Interviewer: An exposed strand edge offers backbone hydrogen bonds to almost any partner, so how can side chains make the pairing specific? Our target is a GFA family protein from Cyanophyceae.

Its sequence is: MLRRATFSIEIEQKIMVTGRCLCGAIEYQIELIPGQVYSCHCTLCQRAHGTAFATQALAVGDTLNFIKGKDKLTDYFSGGGYRAFCSVCGSRLMNYAEDKSQYVSVAVGGIEDNDQICPVANVCIESQRSWATEVKNIPSYKGIPKEVAE

The starting 70-residue minibinder is: QAPILPFEFTLDFEEQTIEVFFKGELIMFMGKDGKATLKTPRPELARQGINIEAVKKVALELREKYLLNQ

In silico complex, binder last:
Amino acid sequence: MLRRATFSIEIEQKIMVTGRCLCGAIEYQIELIPGQVYSCHCTLCQRAHGTAFATQALAVGDTLNFIKGKDKLTDYFSGGGYRAFCSVCGSRLMNYAEDKSQYVSVAVGGIEDNDQICPVANVCIESQRSWATEVKNIPSYKGIPKEVAE
Amino acid sequence: QAPILPFEFTLDFEEQTIEVFFKGELIMFMGKDGKATLKTPRPELARQGINIEAVKKVALELREKYLLNQ
């Protein structure tokens, strides 16, 4: 046997996550779209989340499954889509189009084990608050490149 | 639906280590103790759509099969 051996292996990059609100009344599972995590500095995200920016992961809407508390999810129409949150604790959980198969994103802060999930770009950087620091070591864009919502 | 990506896993039977490559770039190193260290920044791997935990799982399986069961 050689000292070293090399194996070529094809690996499916499926990313299934579980998320929940602060109070635990809502819990869900969803498949993320690999490489589609963005920190959005726009003023709508700032107001909706009460933060300097909102980090959102794009997801495959047809895979959304509520483990519990779907009836506690409330949404608000703003910016061409729905911003959904827990009616009990207010946690911002997800955004979606009326037809979720066309668009869903989930707030990274609600995802269990979110240390494996990294934003890949800062978007809408022109609205960055003067007191805020963007996510380092990733590109920053004015506006939203391509069809990235949030 | 999720992309299927090719990786190369180079096992060193003397050091009991695994180097993981994607498109010729070293992205992960697994030492003798089975701890994985990233050799490419997380944001870059994320931009390429790589599921680090899925890759690590395969490395652990190779370690068990070829490095621990000798």
């Amino acid at each position: 046997m050689l000292r070293r051996a090399t194996f070529s292996i094809e690996i499916e990059q499926k990313i299934m996550v579980t998320g929940r609100c602060l109070c635990g009344a809502i819990e869900y599972q969803i498949e993320l779209i690999p490489g589609q995590v963005y920190s959005c500095h726009c003023t709508l995200c700032q107001r909706a989340h009460g933060t300097a920016f909102a980090t959102q992961a794009l997801a495959v809407g047809d895979t959304l499954n509520f483990i519990k508390g779907k009836d506690k999810l409330t949404d608000y129409f703003s910016g061409g889509g729905y911003r959904a949150f827990c009616s009990v604790c207010g946690s911002r959980l997800m955004n979606y189009a009326e037809d979720k198969s066309q668009y869903v994103s989930v707030a990274v802060g609600g995802i269990e084990d979110n240390d494996q999930i990294c934003p890949v770009a800062n978007v809408c950087i022109e609205s960055q608050r003067s007191w805020a620091t963007e996510v380092k070591n990733i590109p920053s864009y004015k506006g939203i490149p391509k069809e990235v919502a949030e | 639906q999720a992309p299927i990506l090719p990786f190369e896993f180079t096992l060193d039977f003397e050091e009991q280590t695994i180097e993981v490559f994607f498109k010729g770039e070293l992205i992960m190193f697994m030492g003798k103790d089975g701890k994985a260290t990233l050799k490419t920044p997380r944001p870059e791997l994320a931009r390429q759509g790589i599921n680090i935990e899925a890759v690590k799982k395969v490395a652990l399986e190779l370690r068990e099969k070829y490095l621990l069961n000798q």

Designer: The binder lays a strand along that edge, with helices alongside. Every structure and effect here is computed, by comparing predicted interfaces, rather than measured.

Interviewer: What does F7N do to the starting design, our first incumbent?

Designer: Binder Phe7 pairs its backbone with target Ile9 and rests against Ile11 and Gln13. The mutant scores far below the incumbent. Asn keeps the pairing and the Ile11 contact but loses Gln13, and its small amide probably covers this nonpolar patch poorly.

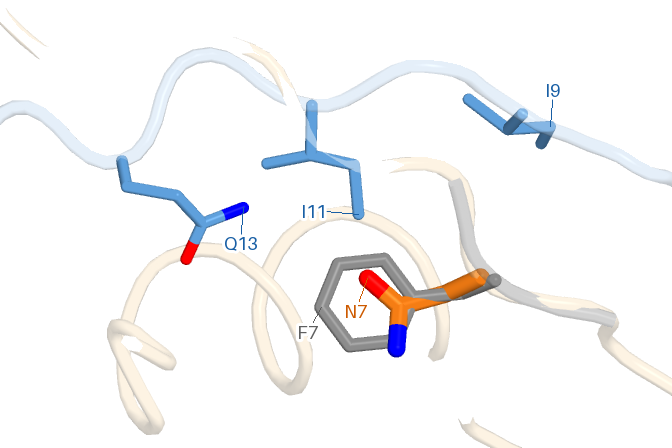
F7N beside target Ile9, Ile11 and Gln13, with the old side chain gray, the new one orange and target residues blue. In every panel, a dashed line is a polar contact in that particular model; the discussion ignores those that don't recur across predictions.

Interviewer: What about E8L, P43A and R47P together?

Designer: Binder Glu8, Pro43 and Arg47 touch target Thr6, Ile138 and Val120, respectively. The combination ranks lower. Leu8 adds target Ser8 and Pro47 retains Val120, while Ala43 only grazes the surface. Proline may strain the helix, but no single mutation can be blamed.

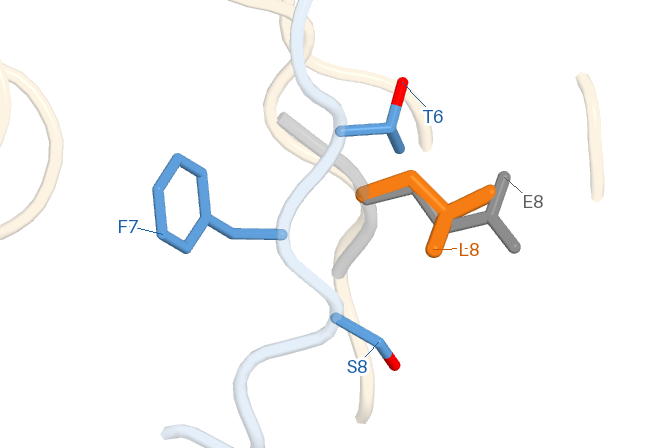
E8L with target Thr6, Phe7 and Ser8.

Interviewer: And A2F?

Designer: Binder Ala2, in the opening loop, touches target Glu12 and Lys14. This mutation is expected to enhance affinity, and the mutant becomes the incumbent. Phe keeps both neighbors and reaches target Gln13, Glu31, Ile33, Val60 and Thr63. The ring probably fills space that a methyl group leaves empty, anchoring the end of the strand.

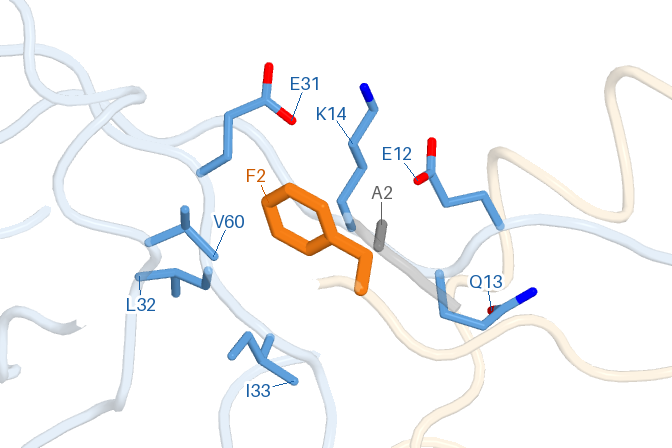
A2F among target Glu12, Gln13, Lys14, Glu31, Leu32, Ile33 and Val60.

Interviewer: How does N51L compare?

Designer: Binder Asn51, in a loop, hydrogen-bonds to target Gln13, Gln116 and the Lys14 backbone, and touches Ile15. The mutant comes out far behind in the prediction. Leu packs in the same place, but only the bond from its backbone to Gln13 survives, and binder Phe2 loses part of its site. The amide's hydrogen bonds appear to matter more than nonpolar bulk.

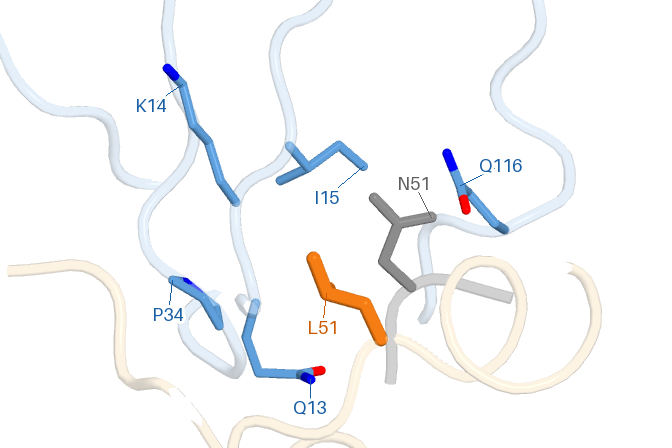
N51L with target Gln13, Lys14, Ile15, Pro34 and Gln116.

Interviewer: Next door, what about I50S?

Designer: Binder Ile50 only brushes target Gln13, Pro34 and Gln116. Serine is expected to hurt badly, and the prediction cannot place the mutant reliably. Such light contacts don't explain that; perhaps Ile holds the loop in shape.

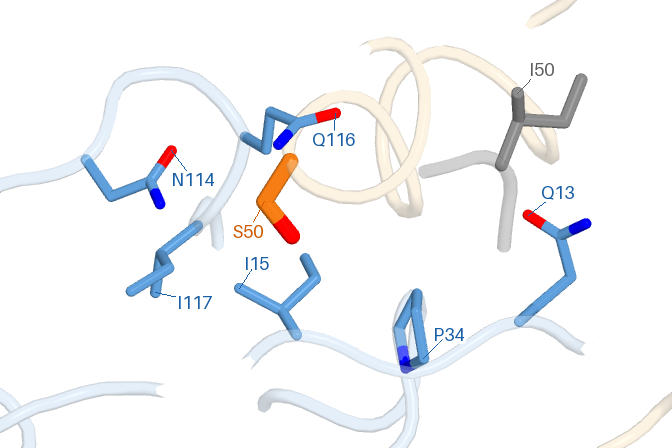
I50S laid onto the earlier design's pose, near target Gln13, Ile15, Pro34, Gln116 and Ile117.

Interviewer: Take P3H, F9W and R47I as a set.

Designer: Binder Pro3 pairs with target Gln13 and touches Ile33, Phe9 pairs with target Phe7 and covers Ile9 and Ile11, and Arg47 meets Val120. The set ranks much lower. Trp9 gains contacts and Ile47 keeps Val120, but His3 and binder Phe2 both lose target Ile33. A loosened opening loop could be responsible, though the mutations aren't separated.

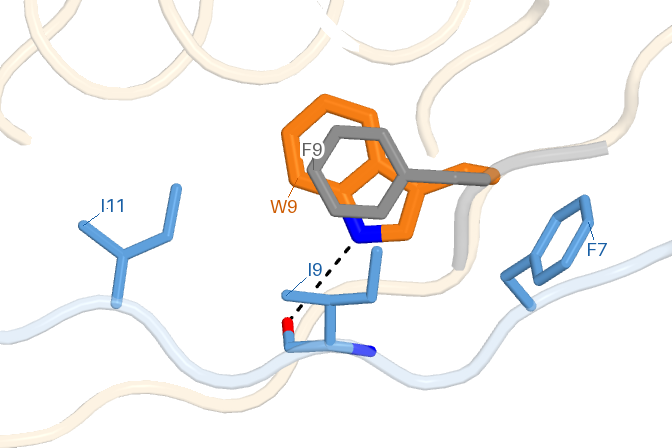
F9W against target Phe7, Ile9 and Ile11.

Interviewer: What happens with E8A?

Designer: Binder Glu8 sits in the strand, against target Thr6. The mutant scores well below the incumbent. Ala scarcely reaches Thr6, and binder Phe2 loses target Ile33 and Thr63, suggesting a shift farther along the interface.

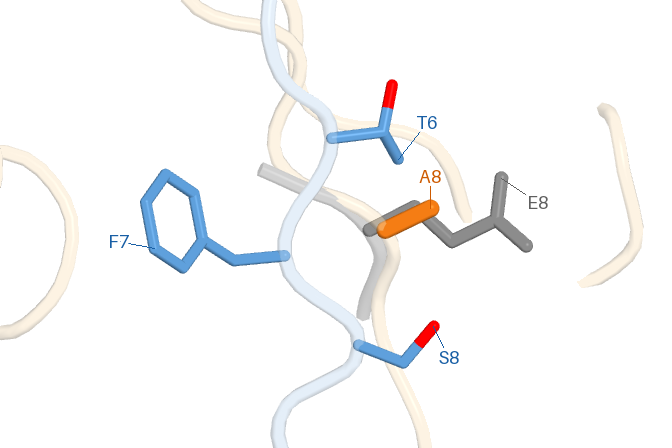
E8A near target Thr6, Phe7 and Ser8.

Interviewer: And E8R, at the same position?

Designer: Again the Glu resting on target Thr6 is replaced, and a large reduction in affinity is expected. Arg retains Thr6 and hydrogen-bonds to target Ser8, yet binder Phe2 suffers the same losses. Length alone evidently isn't enough. The negative charge may matter, though no salt bridge explains why.

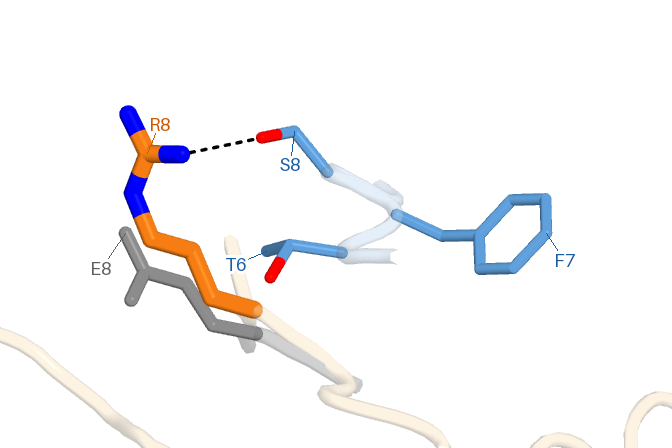
E8R alongside target Thr6, Phe7 and Ser8.

Interviewer: Where does E53L land?

Designer: Binder Glu53, in the second helix, makes only glancing contact with target Gln116. The mutant comes out behind in the prediction. Leu packs against Gln116 and its backbone hydrogen-bonds to it, so the contacts don't account for the decline. An exposed position may simply prefer a polar residue.

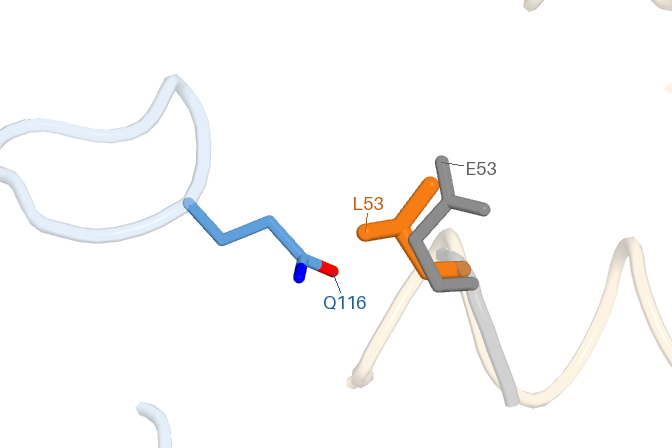
E53L next to target Gln116.

Interviewer: What about I4R?

Designer: Binder Ile4 lies against target Glu10 and Glu12. The prediction is essentially unchanged, so the incumbent stays. Arg forms a salt bridge with Glu10 and hydrogen-bonds to its backbone, but the cost of shedding water and ordering a flexible side chain may cancel the gain.

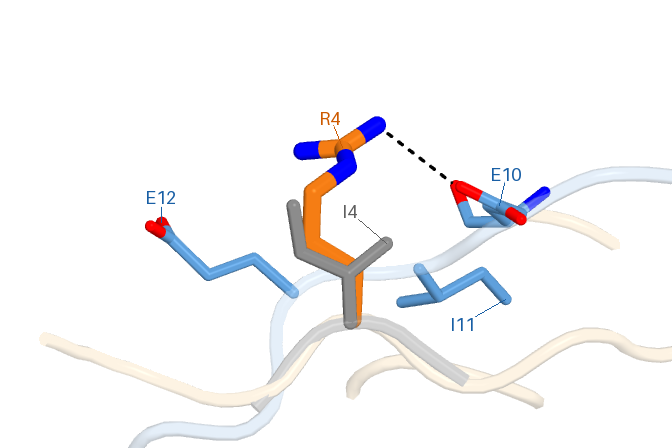
I4R with target Glu10, Ile11 and Glu12.

Interviewer: How do Q1V, A46I and V58F fare together?

Designer: Binder Gln1 skims target Ile33, Val60 and Tyr103. Ala46 has a backbone bond to target Gly35 and touches Gln116, while Val58 meets Ile9 and Ile11. This mutant ranks higher and takes over as incumbent. Val1 remains peripheral, Ile46 trades the Gly35 bond for contact with Cys118, and Phe58 covers the same isoleucines. Fuller nonpolar packing is a plausible reason, but the credit belongs to the group.

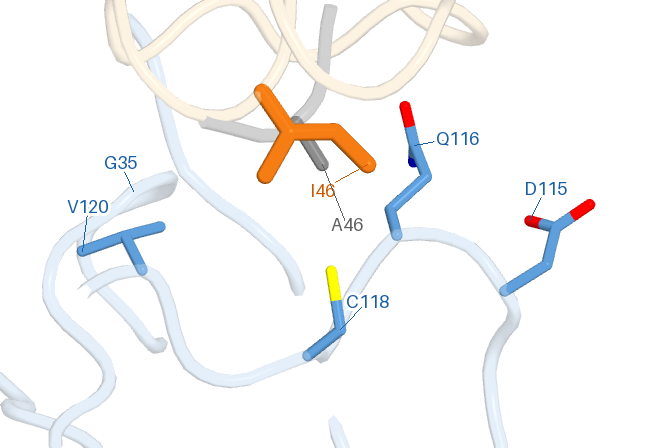
A46I near target Gly35, Asp115, Gln116, Cys118 and Val120.

Interviewer: And I4H?

Designer: Binder Ile4 still rests on target Glu10 and Glu12. The mutant scores about level with the incumbent, which is kept. His touches target Ile11 and Glu12 instead. Together with the Arg result, this suggests a tolerant position.

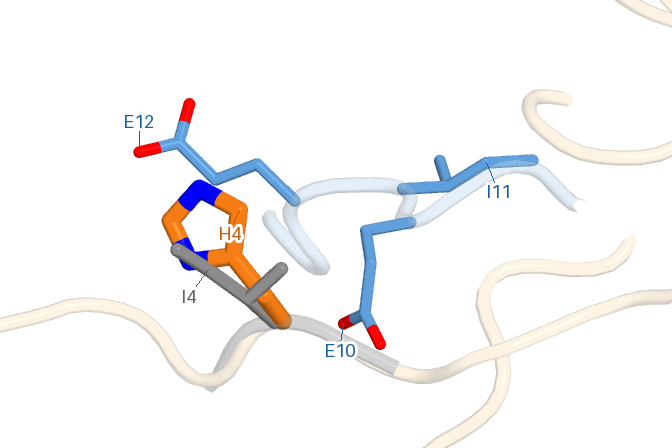
I4H beside target Glu10, Ile11 and Glu12.

Interviewer: What does L11W do?

Designer: Binder Leu11 pairs with target Ala5 and leans on target Phe7. The mutation is expected to hurt. Trp preserves the backbone pairing but loses Phe7, and binder Glu8 leaves target Thr6. The indole is probably too bulky to sit where Leu does.

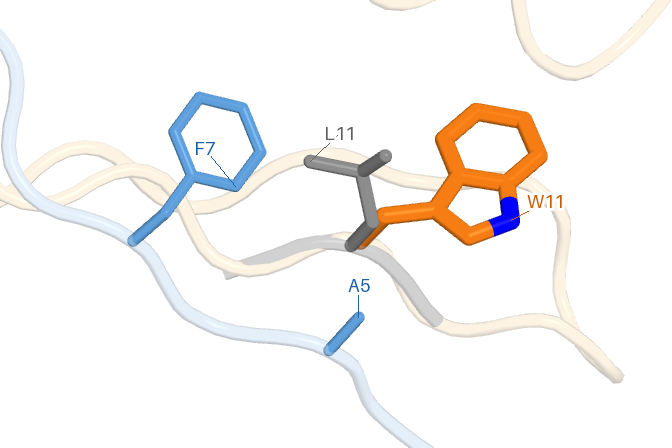
L11W with target Ala5 and Phe7.

Interviewer: Consider V1Q, L5K and E15D.

Designer: Binder Val1 lies lightly near target Val60 and its neighbors, Leu5 pairs with Ile11 and touches Gln13, and Glu15 forms a salt bridge with Arg3. The mutant scores below the incumbent. Lys5 and Asp15 preserve those interactions, and Gln1 grazes only Val60, so the contacts reveal neither a clear cause nor a culprit.

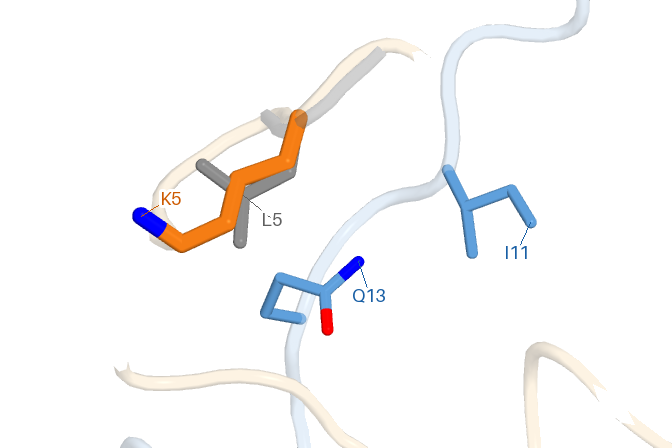
L5K by target Ile11 and Gln13.

Interviewer: What about F7L?

Designer: Binder Phe7 pairs with target Ile9 and packs against Ile11. Leucine ranks far lower, with no dependable binding arrangement predicted. Since Asn also fares poorly, the position seems to need the broad, flat ring, and hydrophobicity alone is insufficient.

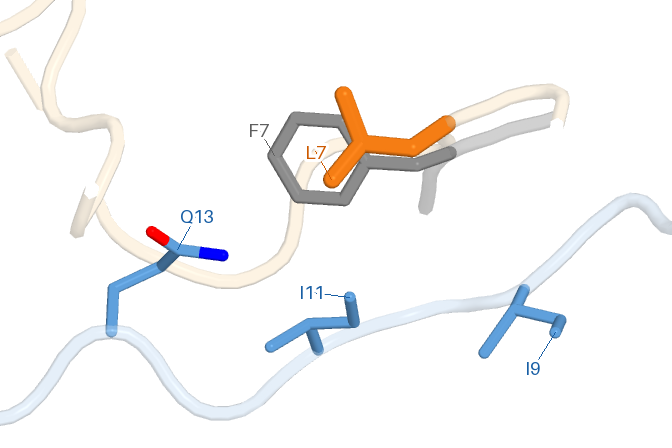
F7L with target Ile9, Ile11 and Gln13.

Interviewer: How about P3Q, I46L and Y66K?

Designer: Binder Pro3 pairs with target Gln13 and touches Ile33, Ile46 meets Gln116 and Cys118, and Tyr66 rests on target Phe7. Together the mutations are expected to reduce affinity sharply. Lys66 still reaches Phe7, but Leu46 exchanges its packing for a backbone bond to Gly35. Gln3 loses Ile33, and binder Phe2 loses Glu31, Ile33 and Val60. Proline may help position Phe2, though that remains untested on its own.

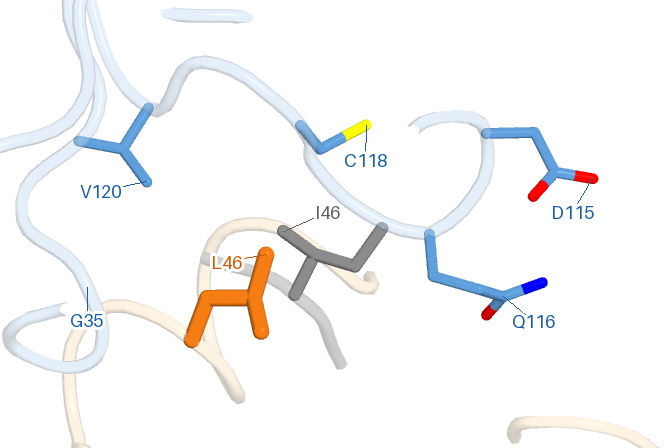
I46L near target Gly35, Asp115, Gln116, Cys118 and Val120.

Interviewer: And P3K, L5H and F58E?

Designer: Binder Pro3 and Leu5 pair with target Gln13 and Ile11, while Phe58 covers Ile9 and Ile11. The prediction puts this mutant far behind. Both backbone pairings vanish and binder Phe2 loses Glu12, Lys14 and Ile33, as though the strand's end has slipped. Glu58 also sets a charge against the isoleucines. Any of these mutations could contribute.

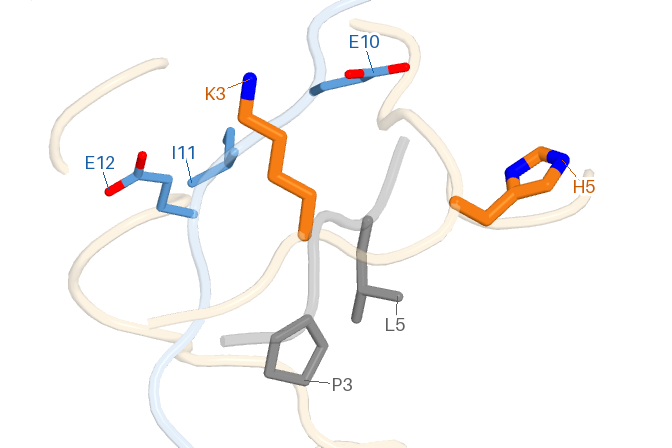
P3K and L5H near target Glu10, Ile11 and Glu12, with the old binder laid onto the new pose.

Interviewer: Which design stands best overall?

Designer: The one carrying A2F plus Q1V, A46I and V58F. It ranks far above the start, with a confidently predicted interface.

Its sequence is: VFPILPFEFTLDFEEQTIEVFFKGELIMFMGKDGKATLKTPRPELIRQGINIEAVKKFALELREKYLLNQ

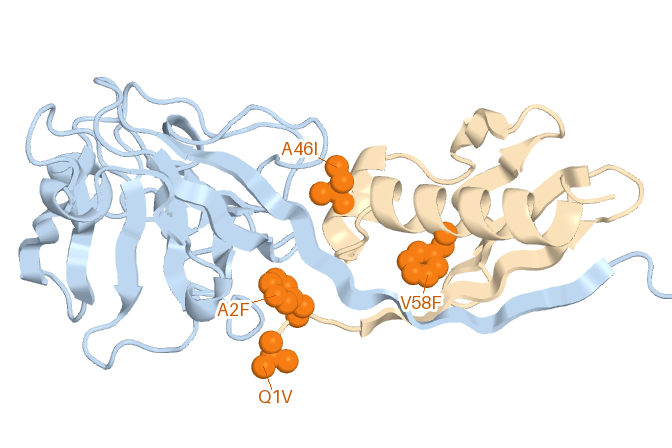
The final complex, with the target pale blue, the binder pale orange and side chains that differ from the start as orange spheres.

Interviewer: So what does this target want from a binder?

Designer: The predictions favor continuous backbone pairing along target Arg3 to Gln13, anchored by binder Phe2 near target Ile33 and Val60. Target Phe7, Ile9 and Ile11 receive nonpolar cover from binder Phe7, Phe9, Leu11, Phe58, Leu62 and Tyr66, with the ring at position 7 especially important. Binder Asp12, Glu14 and Glu15 meet the charge of target Arg3, and Asp12 also that of Arg4. Binder Asn51 supplies an amide for the target's Lys14 backbone and Gln116, while Ile46 packs nearby.

On the binder, they also favor keeping Glu8, Ile50, Glu53 and, less certainly, Pro3, whereas position 4 accepts Ile, Arg or His. They argue against oversizing position 11, swapping polar residues for leucine at 51 or 53, and accepting a new local contact that comes with dislodging Phe2.